# Tuning an antibody against a PqqD family protein

The antibody Fv in this study covered a surface of a bacterial PqqD family protein that included several strands, the loops beside them and a hydrophobic patch between two helices. The binding labels reflect the predicted quality of computed structures, and none was tested by experiment.

Target sequence: MGDVTGLDATYARDPDFVSRRIADEVIVLPIRKNLGDLESIYTLNEVGARIWELFDGRRSLREIRDILTSEYEVTAQAATGDLAMFVEHLTAIGALTAMER

Starting design: VH: EVQLVESGGGLVQPGGSLRLSCAASGFSVSNDAIHWVRQAPGKGLEWVAYIDLVNDRTSYADSVKGRFTISADTSKNTAYLQMNSLRAEDTAVYYCARTRIEKLDGFGSATTLGMDYWGQGTLVTVSS VL: DIQMTQSPSSLSASVGDRVTITCRASQSISDEVAWYQQKPGKAPKLLIYSTDTLYSGVPSRFSGSRSGTDFTLTISSLQPEDFATYYCQQWDIFKWTFGQGTKVEIK

A model of the two together, with the target as the first chain:
Amino acid sequence: MGDVTGLDATYARDPDFVSRRIADEVIVLPIRKNLGDLESIYTLNEVGARIWELFDGRRSLREIRDILTSEYEVTAQAATGDLAMFVEHLTAIGALTAMER
Amino acid sequence: EVQLVESGGGLVQPGGSLRLSCAASGFSVSNDAIHWVRQAPGKGLEWVAYIDLVNDRTSYADSVKGRFTISADTSKNTAYLQMNSLRAEDTAVYYCARTRIEKLDGFGSATTLGMDYWGQGTLVTVSS
Amino acid sequence: DIQMTQSPSSLSASVGDRVTITCRASQSISDEVAWYQQKPGKAPKLLIYSTDTLYSGVPSRFSGSRSGTDFTLTISSLQPEDFATYYCQQWDIFKWTFGQGTKVEIK
Repeated sequence: MGDVTGLDATYARDPDFVSRRIADEVIVLPIRKNLGDLESIYTLNEVGARIWELFDGRRSLREIRDILTSEYEVTAQAATGDLAMFVEHLTAIGALTAMER
Repeated sequence: EVQLVESGGGLVQPGGSLRLSCAASGFSVSNDAIHWVRQAPGKGLEWVAYIDLVNDRTSYADSVKGRFTISADTSKNTAYLQMNSLRAEDTAVYYCARTRIEKLDGFGSATTLGMDYWGQGTLVTVSS
Repeated sequence: DIQMTQSPSSLSASVGDRVTITCRASQSISDEVAWYQQKPGKAPKLLIYSTDTLYSGVPSRFSGSRSGTDFTLTISSLQPEDFATYYCQQWDIFKWTFGQGTKVEIK
């Protein structure tokens, strides 16, 4: 389960990952892997690609949630849950890094 | 237990057609990708095609594009390779193989690119 | 298209030898390179994926590494059961390409 209470948290894309847009999707690739961290490539759909782009080290999860509710037909509660799971997956593989405040 | 079993190989004349089957067990073809890889007698491995029903994607080697079609039937848990306009250079043992896919709950998927399970192959001979 | 050039095409070695097989990519590629072992009359078996991740059940004498566009499979101490042909394989945007193979013969 992601950290729902962490809506003020800020995440940045890890510099050891690159992304390439192909049509409405984004493919996220490691430049290098750390032992035990990475076994896969990641194909993000349109929504996932948008969220990925918003991880800039400056926007909080709350700001990203608000952007998602303004751009998509989704409740704030559903967007929070989806965002928490997305962050959990990406931090587990090392593609996102939490920023200190 | 994950298994892949190929069938449908045989002798066919140049210009002919043949359909190969890859019956899967121990996983669903709707959840992982299936590849066809061939090996001509005494030669190396050549990737042929792949189907990924999670991402609704297929891809083909240039050597077969336009002649071969990969498909799957989830109700039978089976992938297929329809081979048309066969040529002598298509003579090979045809293997099916799996790569794993993990869904990312509405945002995409993660694919492990090693082919972890292989069938034992089915021989296709294209000869007059 | 990306080509993977394996060297050597064949080698002979004794039990206990350190064996190194190299695949060179024709251009810069990701770490998504796999290595397979194939014995005569059998389907290939996955040994290593993502350059250096050992597949489950594969003996620890097998290892993988990378330097630039050169990917290397190493067998630290060759065993009689390692007589086989070895293939590298790369991925580039949903196309897979195998090297030509390296036949390892045990003296």

Binder residues carry the prefix H: or L: for the heavy or light chain, and target residues have no prefix. Numbering is sequential along each chain and follows no antibody scheme.

At the start, CDR-H3 ran alongside the target, making backbone hydrogen bonds with Ile41, Thr43 and Asn45, while H:Phe107 lay against the helices. CDR-L3 covered Ile22, Ile27, Leu29 and Ile41, and H:Arg57 formed a salt bridge with Glu25. Each trial was built on and compared with the best design so far, called the reference.

## 1. L:F94W

L:F94W was worth a look, because it improved predicted binding. In CDR-L3, L:Phe94 had rested on Ile27, whereas the tryptophan reached Thr43. L:Trp91 picked up Ile27, and the hydrogen bond from L:Tyr49 to Glu39 was lost. The larger ring probably let the loop cover more of the strand surface. This variant became the reference.

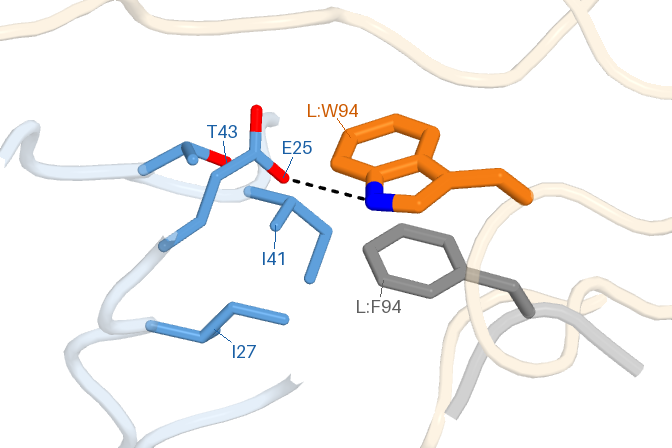
L:F94W is shown with the old side chain in gray, the new one in orange, and target residues Glu25, Ile27, Ile41 and Thr43 in blue. Dashes in these pictures mark polar contacts in a single prediction; the text follows the consensus of the predictions, so the two can differ.

## 2. L:E32D and L:W94F

Together, L:E32D and L:W94F greatly weakened predicted binding. L:Glu32 in CDR-L1 had leaned on Ile41 and L:Trp94 on Thr43, but the variant could not be placed reliably on the target.

Restoring phenylalanine made this simply the starting design plus L:E32D. Since the start had a defined interface, suspicion fell on the aspartate, whose shorter side chain may have brought its charge too close to hydrophobic Ile41. Neither mutation was kept.

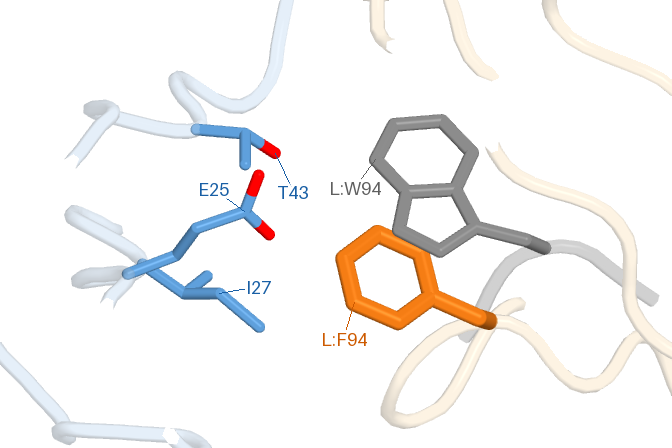
L:W94F is shown with Glu25, Ile27 and Thr43.

## 3. H:G108S

Set against the reference, the H:G108S variant was predicted to bind much more tightly. H:Gly108, in CDR-H3, had only grazed Thr43, Leu44 and Asn45. Serine made contact with Phe86, and nearby H:Asp105 gained a hydrogen bond to His89, although L:Trp94 left Thr43.

A small side chain plausibly filled spare room beside the helix. Glycine is also unusually flexible, so replacing it may have steadied the loop. The reference now carried L:F94W and H:G108S.

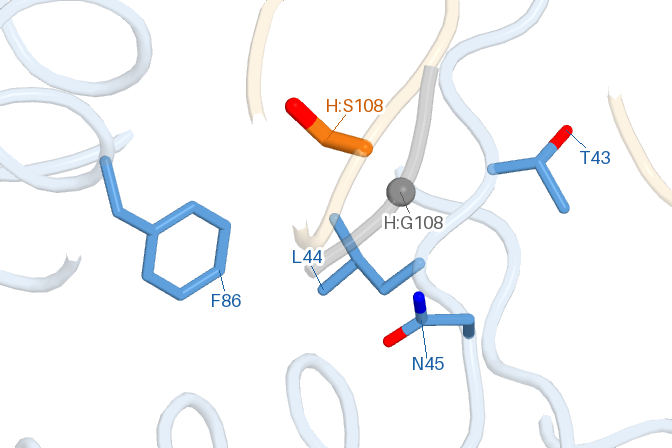
H:G108S is shown with Thr43, Leu44, Asn45 and Phe86.

## 4. L:S50N

For L:S50N, the computed binding call was weaker than the reference. L:Ser50 in CDR-L2 had hydrogen-bonded to the backbone of Glu39. Asparagine kept that bond and also pressed against Glu39.

Around it, L:Thr53 lost Glu39, L:Glu32 lost Ile41, and H:Thr112 lost its hydrogen bond to Ser40. New contacts from L:Ile29 to Arg20 and from L:Trp94 to Thr43 did not make up the difference. The bulkier side chain may have shifted the light chain on this target loop, and serine stayed.

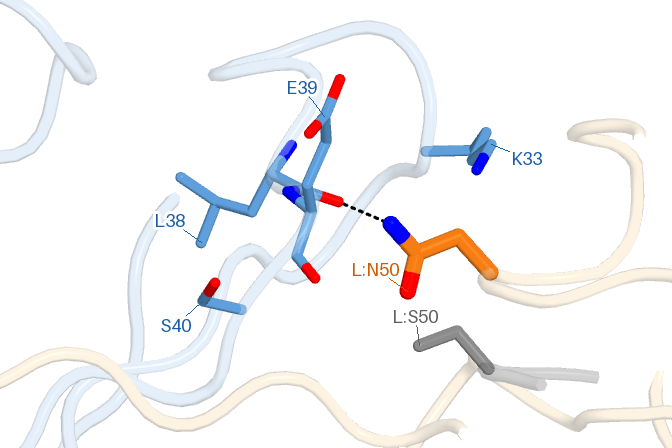
L:S50N is shown with Lys33, Leu38, Glu39 and Ser40.

## 5. H:G106F

H:G106F merited a look because it left predicted binding about where it was. Glycine and phenylalanine both hydrogen-bonded to Asn45 through the CDR-H3 backbone, and the ring found no steady partner. The position apparently had room for bulk but did not reward this ring. The reference was unchanged.

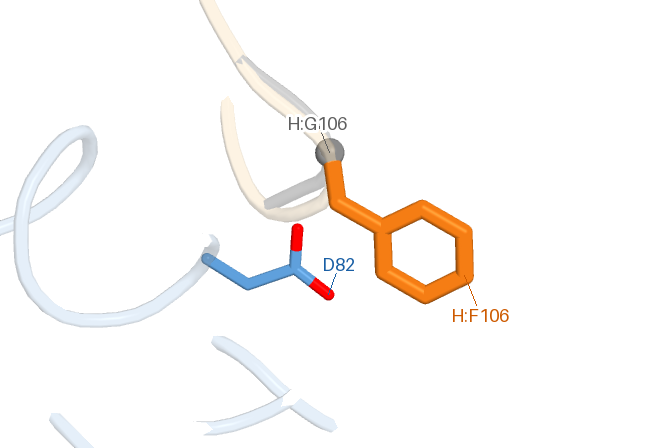
H:G106F is shown with Asp82.

## 6. L:I93D

L:I93D had no clear effect on predicted binding. In the reference, L:Ile93 of CDR-L3 lay against Arg20 and Ile22, while aspartate only brushed them. L:Trp94 gained Ile41, and L:Ser50 traded its bond to the Glu39 backbone for one between its own backbone and Lys33.

An acid near Arg20 might have offset the lost hydrophobic contact, but the aspartate formed no salt bridge. The mutation was not adopted in this trial.

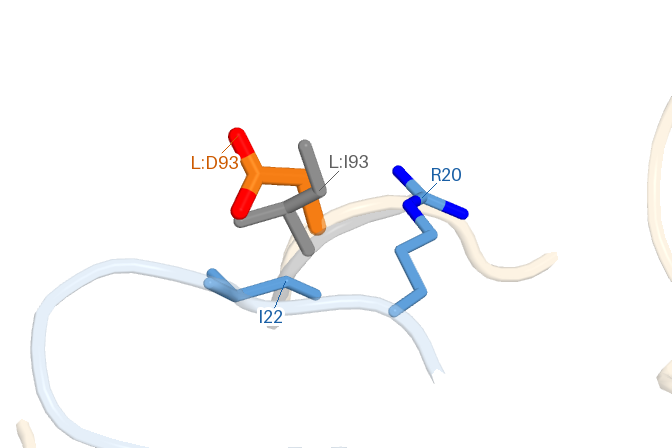
L:I93D is shown with Arg20 and Ile22.

## 7. H:S108F and H:T111K

Compared with the reference, the variant carrying H:S108F and H:T111K was expected to bind far more weakly. In CDR-H3, H:Ser108 had touched Phe86 and H:Thr111 had paired its backbone with that of Ile41. With both replaced, no trustworthy bound arrangement emerged.

Phenylalanine may have overfilled the space that suited serine, or lysine may have put a charge against hydrophobic Ile41. The trial could not separate these explanations, and both mutations were dropped.

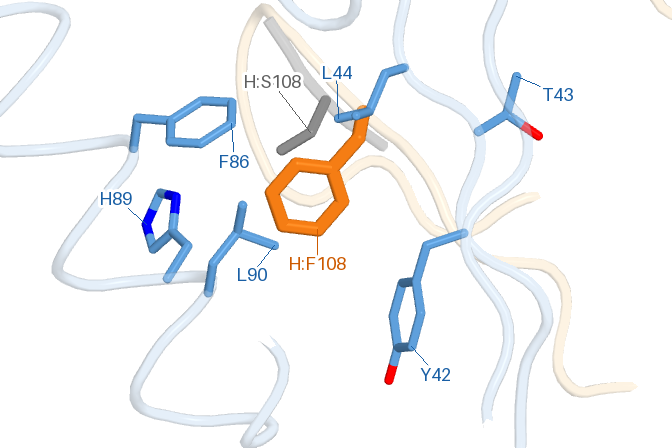
H:S108F is shown with Tyr42, Thr43, Leu44, Phe86, His89 and Leu90.

## 8. H:N31S

The prediction for H:N31S was essentially unchanged binding. Neither asparagine nor serine at this CDR-H1 position made lasting contact with the target, so a swap between small polar residues probably had little to act on. Asparagine was retained.

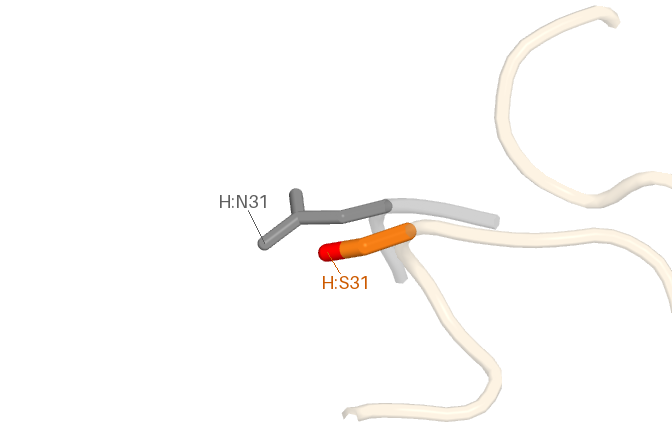
H:N31S is shown with no target residue near enough to draw.

## 9. H:F107D

H:F107D deserved attention because it severely impaired predicted binding. H:Phe107 had nestled among Val47, Gly48, Ile51, Asp82 and Phe86, with its backbone bonded to that of Asn45. The aspartate variant had no dependable position on the target.

The mutation removed a ring from a largely hydrophobic pocket and offered a negative charge near Asp82 in its place. Lost packing, the cost of burying a charge and repulsion could all have contributed. Phenylalanine stayed.

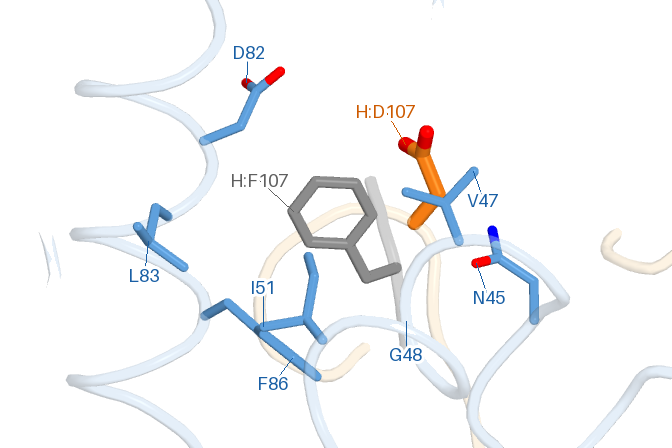
H:F107D, with the variant overlaid on the reference pose, is shown with Asn45, Val47, Gly48, Ile51, Asp82, Leu83 and Phe86.

## 10. H:G114Q and L:D52G

The combination of H:G114Q and L:D52G made little difference to modelled binding. Position H:114 in CDR-H3 had no steady contact before or after. L:Asp52 in CDR-L2, salt-bridged to Lys33 at the start, only skimmed it in the reference, so glycine probably gave up little.

L:Trp94 gained Ile41 as L:Glu32 lost it, and the hydrogen bonds from H:Thr112 to Ser40 and from L:Ser50 to Glu39 disappeared. The pair was set aside.

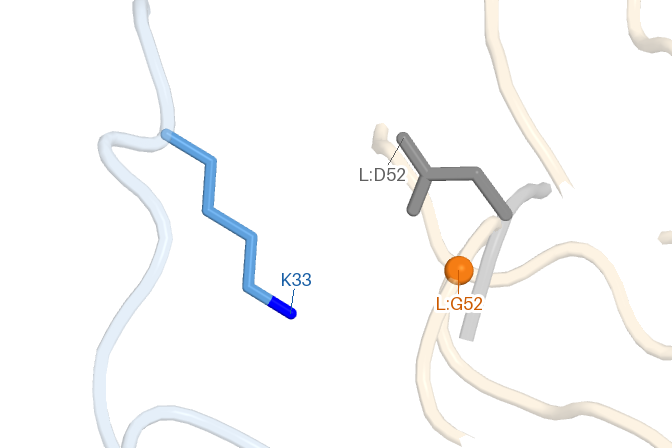
L:D52G is shown with Lys33.

## 11. H:A110G

Next to the reference, the H:A110G variant was predicted to bind more weakly. The methyl group of H:Ala110 had sat against Tyr42, whereas glycine made only glancing contact with Ser40, Ile41 and Tyr42. The mutation likely cost a small, snug contact and loosened the stretch of CDR-H3 that paired with the target strand. Alanine was kept.

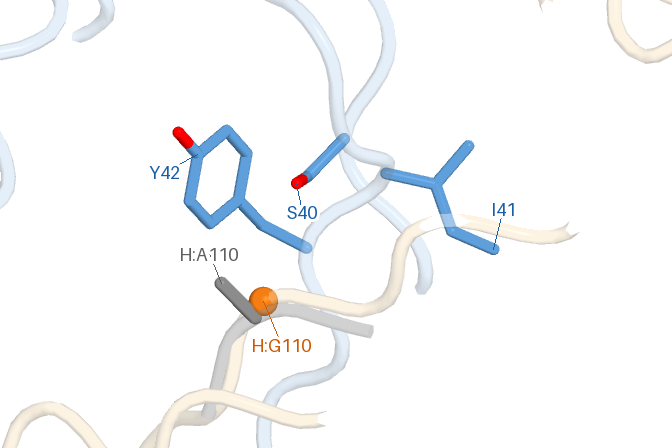
H:A110G is shown with Ser40, Ile41 and Tyr42.

## 12. H:S109V

For H:S109V, the computed call was about level with the reference. Serine and valine made the same backbone pairing between CDR-H3 and Thr43. Elsewhere, the L:Ser50 backbone gained a bond to Lys33 and L:Trp94 reached Ile41. Valine suits an extended strand, but the position seemed to contribute mainly through its backbone. The reference stood.

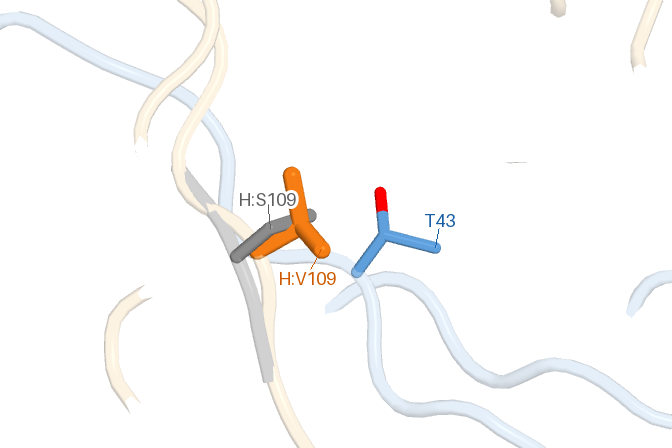
H:S109V is shown with Thr43.

## 13. L:D31S and L:W94L

L:D31S with L:W94L was worth examining, because the pair impaired predicted binding. In CDR-L1, L:Asp31 had touched Lys33, and serine touched Leu29 instead. In CDR-L3, L:Trp94 had covered Ile27 in this reference, while leucine met Ile22.

A cost for shrinking position L:94 would agree with trial 1, but removing an acid beside Lys33 could also have mattered. Neither mutation could be blamed alone, and neither was carried forward.

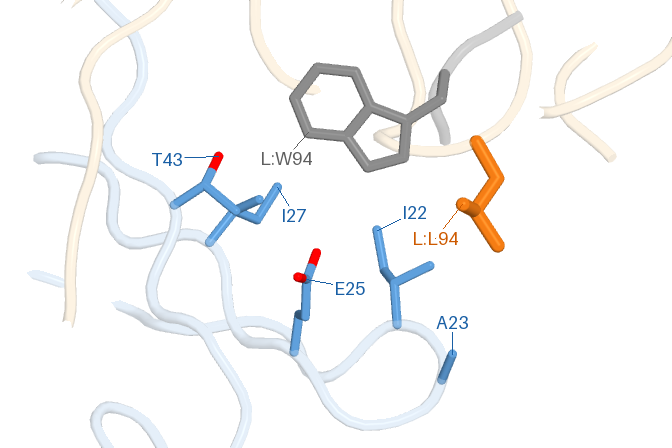
L:W94L is shown with Ile22, Ala23, Glu25, Ile27 and Thr43.

## 14. L:D52G and L:I93D

Combining L:D52G and L:I93D improved predicted binding. Position L:52 exchanged a faint contact with Lys33 for an equally faint one with Leu35, and L:93 again loosened its hold on Arg20 and Ile22. H:Thr111 and L:Trp94 both gained packing against Ile41, while H:Thr112 lost its bond to Ser40.

L:I93D alone had been neutral, as had L:D52G alongside H:G114Q, so the credit belonged to the pair. The mutated side chains' own contacts did not explain the gain, though the binder may have settled more closely around Ile41. Both mutations joined the reference.

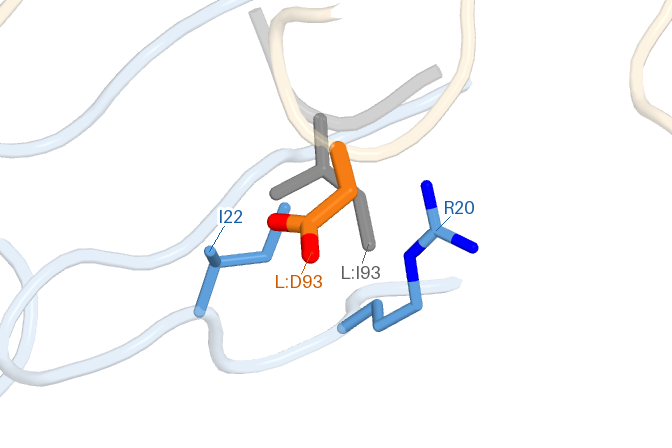
L:I93D is shown with Arg20 and Ile22.

## 15. H:T111L

The H:T111L variant and the reference were expected to bind about equally. Leucine preserved threonine's backbone pairing and side-chain contact with Ile41, and extended to Thr43. L:Trp94 also reached Thr43, and H:Thr112 regained Ser40. The site evidently accepted a larger uncharged residue, but the added contacts brought no clear benefit, so threonine remained.

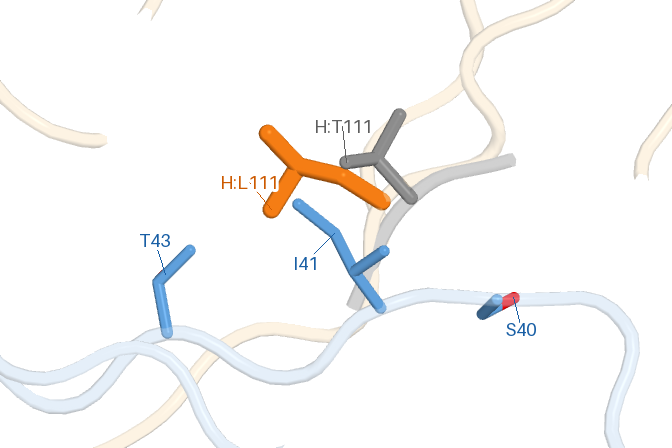
H:T111L is shown with Ser40, Ile41 and Thr43.

## 16. H:A110I

For H:A110I, predicted binding fell far below the reference. Isoleucine still touched Tyr42, as alanine had, and H:Thr112 recovered its bond to Ser40. However, the backbone of H:Leu104 lost its hydrogen bond to His89.

The branched side chain may have wedged CDR-H3 away from the helix. With glycine also unfavorable, the space beside Tyr42 seemed sized for about a methyl group. The mutation was rejected.

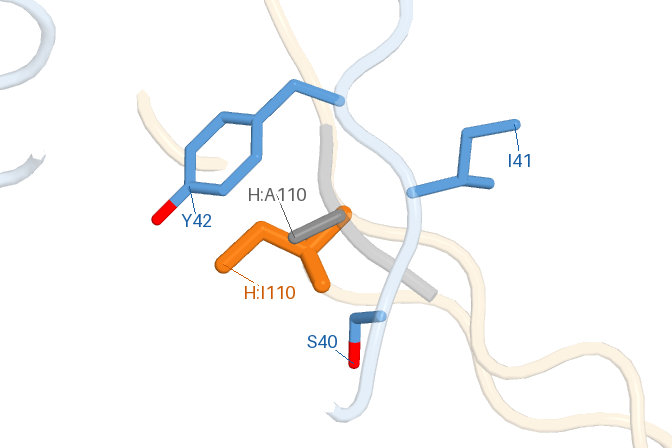
H:A110I is shown with Ser40, Ile41 and Tyr42.

## The resulting design

The best design came from trial 14 and carried H:G108S, L:D52G, L:I93D and L:F94W. It had a confidently modelled interface and was predicted to bind far better than the start.

Final design: VH: EVQLVESGGGLVQPGGSLRLSCAASGFSVSNDAIHWVRQAPGKGLEWVAYIDLVNDRTSYADSVKGRFTISADTSKNTAYLQMNSLRAEDTAVYYCARTRIEKLDGFSSATTLGMDYWGQGTLVTVSS VL: DIQMTQSPSSLSASVGDRVTITCRASQSISDEVAWYQQKPGKAPKLLIYSTGTLYSGVPSRFSGSRSGTDFTLTISSLQPEDFATYYCQQWDDWKWTFGQGTKVEIK

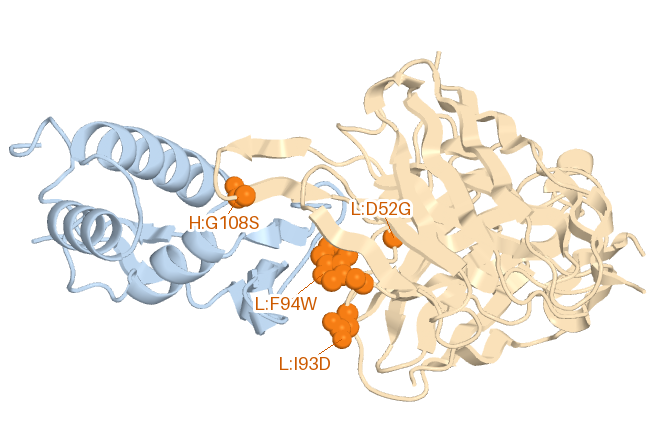
The whole final complex is shown with the target in pale blue, the binder in pale orange and the side chains that differ from the start as orange spheres.

## What this target wants from a binder

The predictions favored a CDR-H3 that paired its backbone with Ile41, Thr43 and Asn45 and placed the aromatic ring of H:Phe107 in the pocket between the helices. Small side chains suited the positions nearby, with serine at H:108 against Phe86 and alanine at H:110 against Tyr42. H:Leu104 and H:Asp105 held His89, while H:106, H:109 and H:111 each tolerated a larger hydrophobic residue without gain.

On the light chain, the models favored tryptophan at L:94, sharing Ile27 and Ile41 with L:Trp91, along with glutamate at L:32 and serine at L:50. Glycine at L:52 and aspartate at L:93 helped as a pair. Salt bridges from H:Arg57 to Glu25 and from L:Asp92 to Arg20 were also present, though neither binder residue was varied.

The predictions argued against aspartate at H:107 and probably L:32, glycine or isoleucine at H:110, and asparagine at L:50. They also disfavored H:S108F combined with H:T111K, and L:D31S combined with L:W94L. Overall, they favored side chains sized to the available space, and extra contacts alone did not ensure a better design.